User: How can a small protein grip a strand where oily side chains lie among charged ones and the backbone needs hydrogen-bond partners? The target is an N-acetyltransferase from Bacteroidota, possibly one domain of it.

Target: MALLDTLVYEFQKEDFLISTDKSKLDTSVILPFLSTQSYWAENIPLDIIERSIQNSFTFGVYHHQTQIGFARVITDFATYGYLGDVFILSDYRGQGLSKWLMDCIFNQIPELQGFRRWTLATADAHGLYEQYGFTNLARPERMMEKVNFTKY

Starting minibinder: MLRIKVIGDEPLFNAVFKAVRKVAENYDIIKILMRIDLSDPENPSASFEVKGKNLSKEELEKMGEEVLKEAKKIIKKKGYPPPKSIEFEVVD

Structure prediction before any mutation:
Amino acid sequence: MALLDTLVYEFQKEDFLISTDKSKLDTSVILPFLSTQSYWAENIPLDIIERSIQNSFTFGVYHHQTQIGFARVITDFATYGYLGDVFILSDYRGQGLSKWLMDCIFNQIPELQGFRRWTLATADAHGLYEQYGFTNLARPERMMEKVNFTKY
Amino acid sequence: MLRIKVIGDEPLFNAVFKAVRKVAENYDIIKILMRIDLSDPENPSASFEVKGKNLSKEELEKMGEEVLKEAKKIIKKKGYPPPKSIEFEVVD
Repeated sequence: MALLDTLVYEFQKEDFLISTDKSKLDTSVILPFLSTQSYWAENIPLDIIERSIQNSFTFGVYHHQTQIGFARVITDFATYGYLGDVFILSDYRGQGLSKWLMDCIFNQIPELQGFRRWTLATADAHGLYEQYGFTNLARPERMMEKVNFTKY
Repeated sequence: MLRIKVIGDEPLFNAVFKAVRKVAENYDIIKILMRIDLSDPENPSASFEVKGKNLSKEELEKMGEEVLKEAKKIIKKKGYPPPKSIEFEVVD
């Protein structure tokens, strides 16, 4: 097993924890948010969420021991990262947690440094991501998508 | 399990982590946890928990001593200020 599979990072600030330990993830928090409150994953089945987590680099956000947020990075740990499925539960917004989560993702994990390119999709958080170097696509004509379905 | 604790300026945490990873290469390791705690801005701290596969208490204590030696070497070579504290313990 590669050493990367054995490394866990945790960042503690007062009563809040950000952790890359997949065993701490709570699908009873993740599933309802993605399935019912996200525009991109409506009706997503649990087994698809579990497979995506298993094959990605994930961050959980916790208040004490309760999961209150999430982020997922699809990556080869070398050239490219896609940031997706980012959320903080509404009761915990307005406390700087999203900014701290981005700092952990983009600045604090050695295995996520040095990529040529990151991408993400956002409906309304452009200002947050601009602080970490994201911009609108410089060459949008070079990005194509193949949509296979629009809901699960 | 081996636990190393550091109190000091944040650049020290990466130096100690580098020492942990280097020393761990010589042992059969299940998991390495790096935890950074910034709750007290006057005393930032980090801990590194290393869980070995079938390692004895004596082997974990030796690993801890090797980590402290390697970490102090890196810190001195980089010219970083010394930590307020750096120590290890073997825990369940």

Advisor: Every structure and outcome here is computed, and none rests on measured binding. The binder lays its second strand alongside the target's, pairing backbones from target T6 to Q12. From the binder's first helix, F17 rests on target L7 and Y9, while R21 forms a salt bridge with target E111.

User: What happens with I32->E? Binder I32, in the pairing strand, touches target L7 and makes backbone hydrogen bonds with T6 and V8.

Advisor: This mutant is expected to be a weaker binder, so the starting design remains the current lead. The backbone bonds survive, but target L7 loses contact with binder positions 32 and 17, and binder K31 leaves target V8 and D21. A carboxylate probably sits poorly beside the oily leucine.

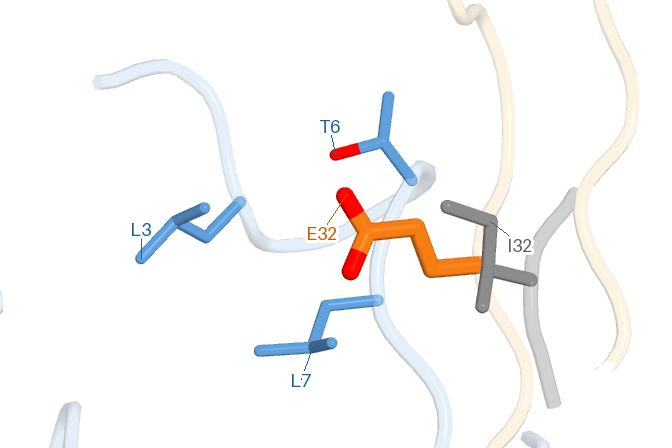
I32->E near target L3, T6 and L7, with the old side chain gray, the new one orange and target residues blue. Here and below, any dashes link polar atoms that lie close in one sampled model; some don't hold up in repeat predictions, and the text doesn't count them.

User: And K31->Y with I36->D? In that strand, K31 touches target V8 and salt-bridges to D21, while I36 lies against target F11 and pairs with the E10 and Q12 backbone.

Advisor: The expectation is a far weaker binder, and both are dropped. The mutant cannot be placed reliably on the target. Removing a salt bridge and putting charge beside an aromatic ring could each contribute.

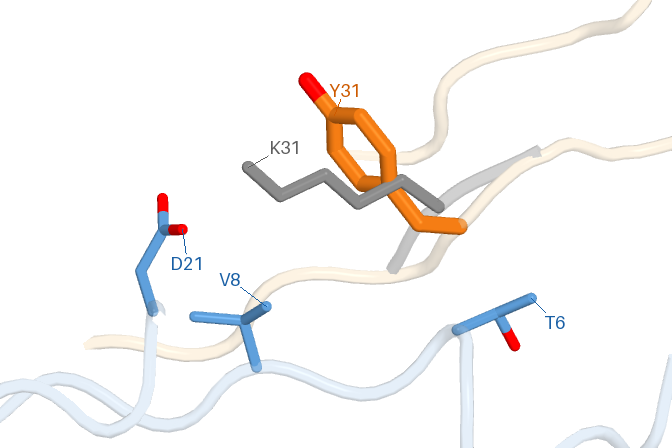
K31->Y laid onto the earlier pose, with target T6, V8 and D21.

User: What about D37->T? Binder D37 ends the strand, against target Q12.

Advisor: It is expected to be a far weaker binder and is set aside. No dependable arrangement of the complex emerges. The old contact hardly explains so large an effect; perhaps aspartate helps shape the following loop, as it often does at turns.

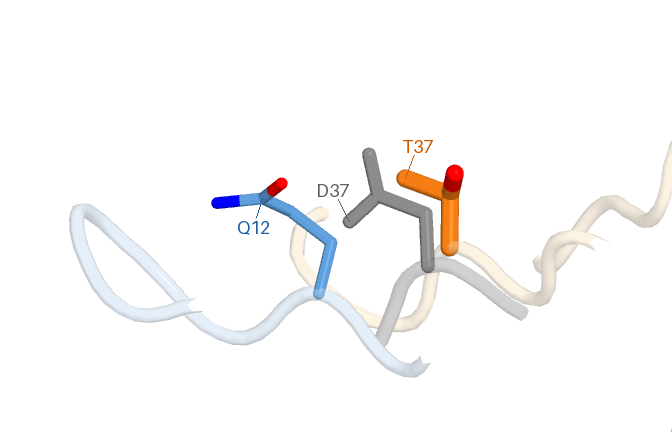
D37->T beside target Q12.

User: How does L38->I fare? This binder loop residue makes a backbone hydrogen bond with target Q12.

Advisor: This one is expected to be a stronger binder and becomes the current lead. I38 keeps the bond and adds contact with target K13. Branching closer to the backbone may seat it better against the lysine's hydrocarbon stem.

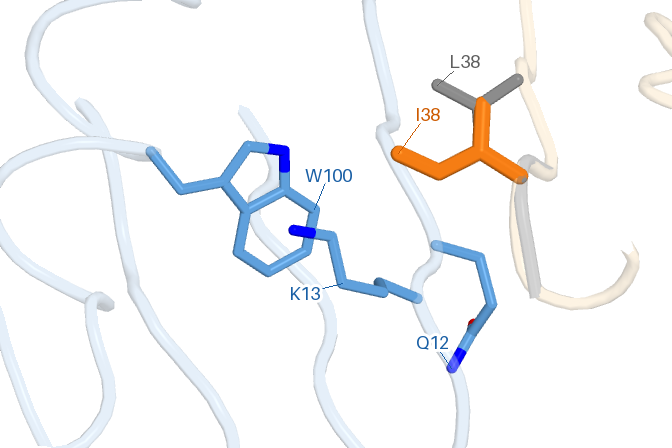
L38->I with target Q12, K13 and W100.

User: Suppose I32->Y comes with R35->H. I32 touches target L7, and in the current lead, strand residue R35 salt-bridges to target E10 and hydrogen-bonds to Q12.

Advisor: Predicted binding is about the same, so neither is kept. H35 touches and hydrogen-bonds to target E10, perhaps partly replacing the salt bridge. Y32 keeps its backbone bonds but loses target L7, which suggests that the earlier glutamate's cost involves more than that contact.

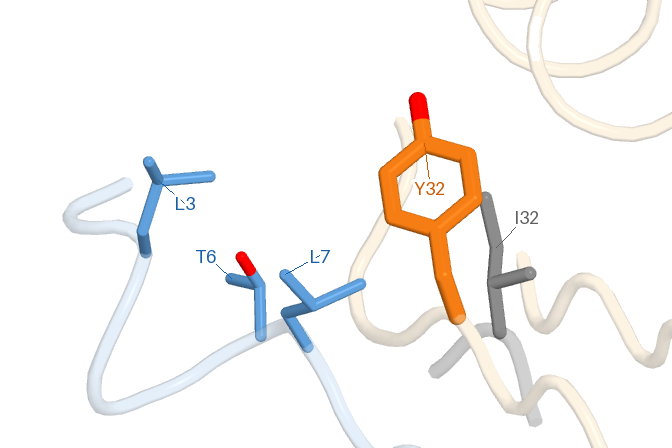
I32->Y near target L3, T6 and L7.

User: What of M34->A with D37->E? Mid-strand M34 lies against target Y9 and pairs with V8 and E10, while D37 touches target Q12.

Advisor: Together they are expected to make a far weaker binder, and the lead stands. Both positions retain their partners, so the contacts don't explain it. Alanine may cover the tyrosine less fully, or the longer glutamate may disturb the turn.

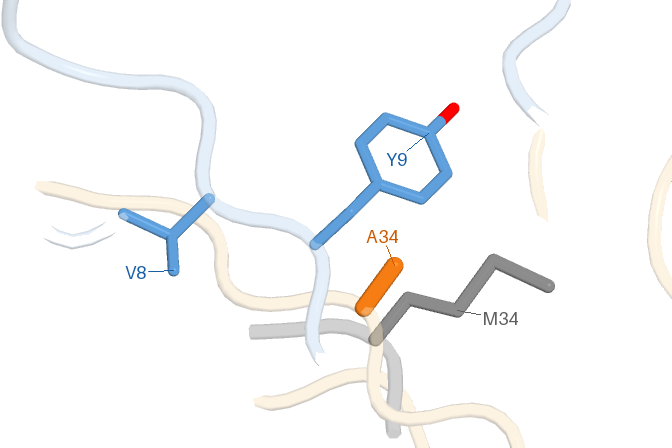
M34->A with target V8 and Y9.

User: And I32->T with D37->A, at the strand positions touching target L7 and Q12?

Advisor: A far weaker binder is expected, and neither carries forward. There is no trustworthy pose to inspect. Given the result of D37->T alone, losing aspartate is a plausible cause, though a smaller, more polar residue at binder position 32 may also matter.

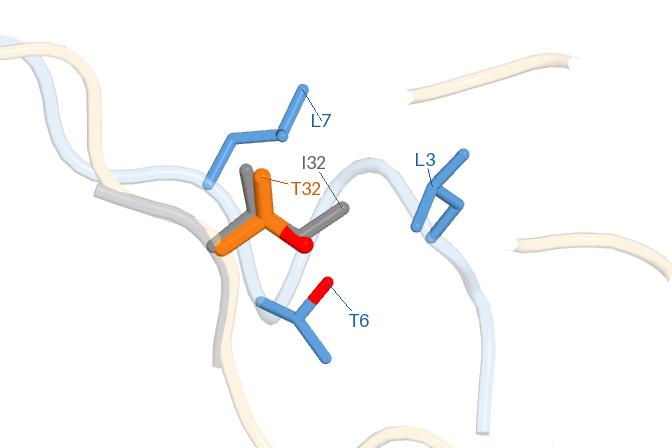
I32->T laid onto the earlier pose, with target L3, T6 and L7.

User: What does R21->P do to the helix residue that salt-bridges to target E111?

Advisor: The mutant is expected to be a weaker binder and is discarded. P21 trades the bridge for contact with target L7, which binder M34 now also touches, and binder F17 reaches target P110. These gains apparently cannot offset the lost charge pair or proline's tendency to distort a helix.

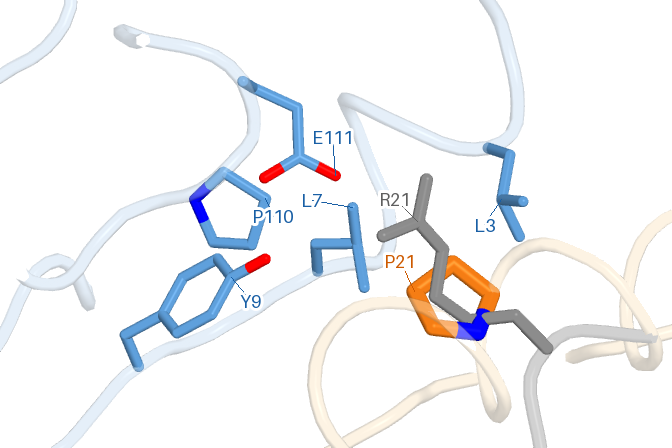
R21->P among target L3, L7, Y9, P110 and E111.

User: How about R21->Y at that salt bridge, plus I29->T, where the binder loop only grazes target T6?

Advisor: It is expected to be a comparable binder, leaving the lead unchanged. The binder shifts: Y21 meets target L7, Y9 and P110, and T29 meets L7. Binder N14 hydrogen-bonds to target Q108, and binder F17 gains F11 and Q108. However, binder I32 and M34 lose backbone bonds to target T6 and V8 respectively, and binder L33 leaves V8. Helix contact seems to compensate for lost strand pairing.

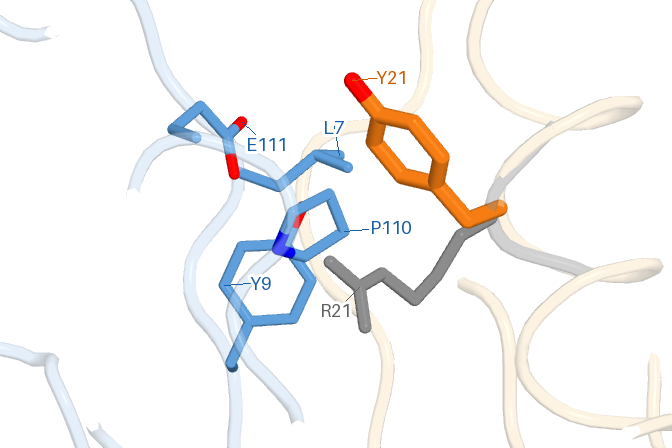
R21->Y with target L7, Y9, P110 and E111, the old binder laid onto the new pose.

User: What follows from I38->K? That loop isoleucine bonds to the target Q12 backbone and touches K13.

Advisor: Expected binding hardly changes, and I38 stays. K38 finds no lasting partner, and the pose moves. The same new contacts appear for binder N14 and F17, while binder R21, I32 and L33 lose target E111, T6 and V8 respectively. The gains and losses may roughly cancel.

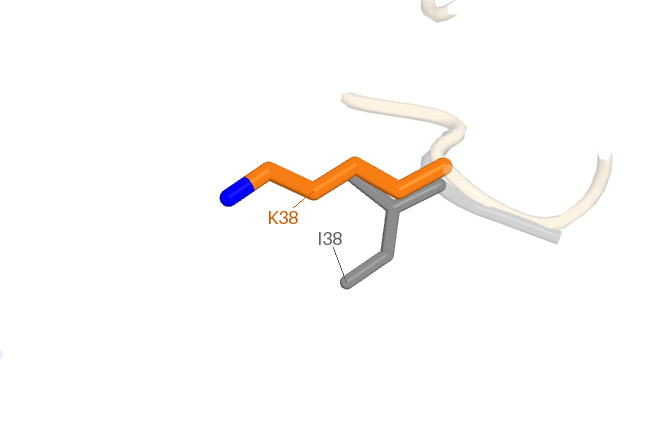
I38->K, with the old binder laid onto the new pose.

User: And S39->R? This binder loop serine touches target E14 and hydrogen-bonds to its backbone.

Advisor: That is expected to give a far weaker binder, so serine stays. R39 spreads across target Q12, K13 and E14 but lacks the hydrogen bond. A small, well-placed polar group probably suits this spot better than a long, flexible chain.

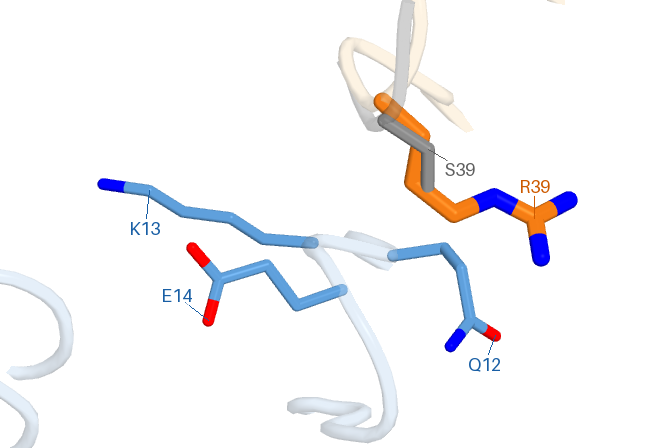
S39->R beside target Q12, K13 and E14.

User: What if R21->W joins D37->N, changing the partners of target E111 and Q12?

Advisor: This mutant is expected to be a far weaker binder and is not kept. W21 touches target M1 and L3, while N37 still meets Q12. Binder F17 trades target Y9 for E111, binder I29 gains M1, and binder I32 loses L7. Tryptophan's bulk may disrupt packing, or position 37 may need its charge; the pair cannot separate these.

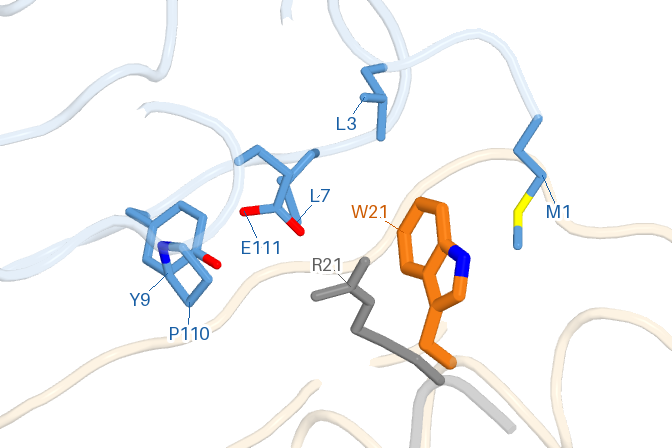
R21->W among target M1, L3, L7, Y9, P110 and E111.

User: How does I36->N behave, at the strand position lying against target F11?

Advisor: A weaker binder is expected, so isoleucine remains. N36 preserves the backbone bonds to target E10 and Q12 but loses F11. The aromatic ring likely prefers a nonpolar neighbour to an amide.

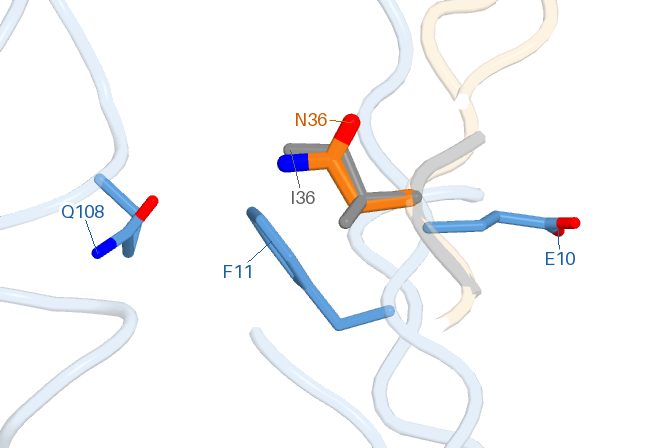
I36->N with target E10, F11 and Q108.

User: What about K31->Q with L33->A? Both strand residues touch target V8; K31 also salt-bridges to target D21, and L33 touches target E10.

Advisor: The pair is expected to be an about equally strong binder and is not adopted. Both new residues still meet target V8, but the bridge and the E10 contact disappear. Those interactions may add little, perhaps because water competes for the charged groups.

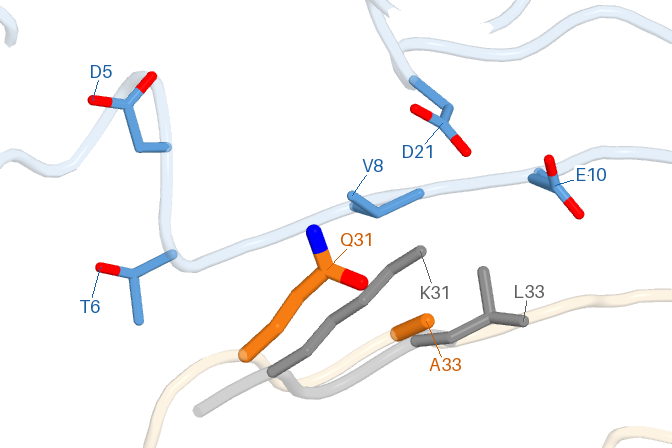
K31->Q and L33->A with target D5, T6, V8, E10 and D21.

User: And D9->N in a binder loop, with K72->E in its second helix? Neither old residue consistently touches the target.

Advisor: The mutant is expected to be a stronger binder and becomes the current lead, retaining I38. Neither new residue makes a steady contact, so the interface offers no direct explanation. Altered charge distribution or local conformation could be involved, and neither replacement can be credited alone.

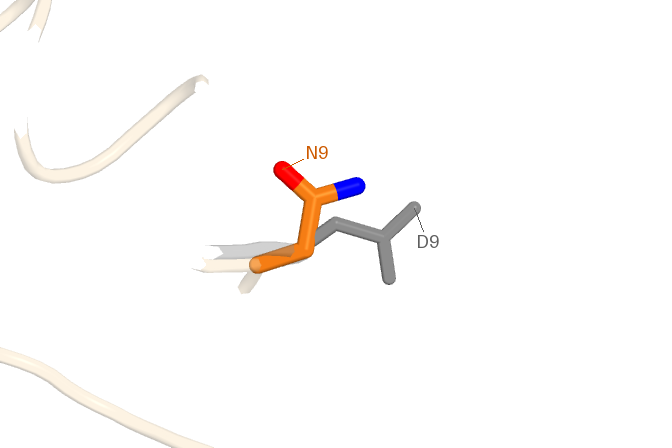
D9->N in the binder.

User: What comes of S47->T in the binder's third strand and L60->F in its second helix? These also lack regular target contact.

Advisor: They are expected to yield a stronger binder, and both join the current lead. Neither settles against the target. Threonine favors strands and phenylalanine may fill the core, so either might steady the fold, but that is conjecture.

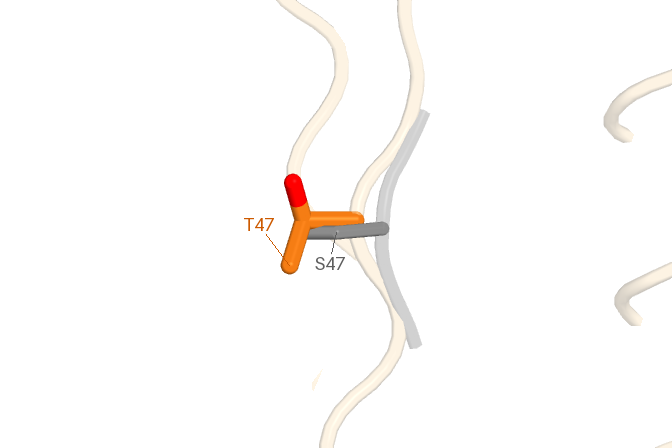
S47->T in the binder.

User: Which design is best overall?

Advisor: The one carrying D9->N, L38->I, S47->T, L60->F and K72->E, which is expected to be a far stronger binder than the start. Its confidently predicted interface keeps the original contacts. In addition, binder I38 touches target K13, binder S39 rests against target E14, and binder E10 hydrogen-bonds to target Q108.

Final sequence: MLRIKVIGNEPLFNAVFKAVRKVAENYDIIKILMRIDISDPENPSATFEVKGKNLSKEEFEKMGEEVLKEAEKIIKKKGYPPPKSIEFEVVD

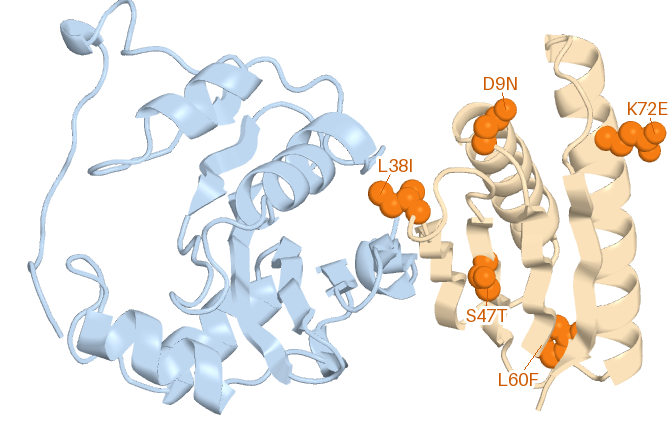
The whole final complex, with the target pale blue, the binder pale orange and side chains that differ from the start as orange spheres.

User: What does this target want from a binder?

Advisor: The predictions favor backbone pairing through binder positions 32, 34, 36 and 38, with nonpolar side chains covering the target's oily residues: I32 and F17 on target L7, M34 and F17 on Y9, and I36 on F11. At the strand's end, they favor aspartate at binder position 37, isoleucine over leucine at 38, and a small hydrogen-bonding serine at 39. Every mutant lacking D37 is expected to be a far weaker binder, although only threonine is tested alone.

The salt bridges from binder positions 21, 31 and 35 appear more negotiable, and replacements outside the interface can improve predicted binding. The predictions argue against acidic or small polar residues at 32 and 36, proline at helix position 21, and arginine at 39.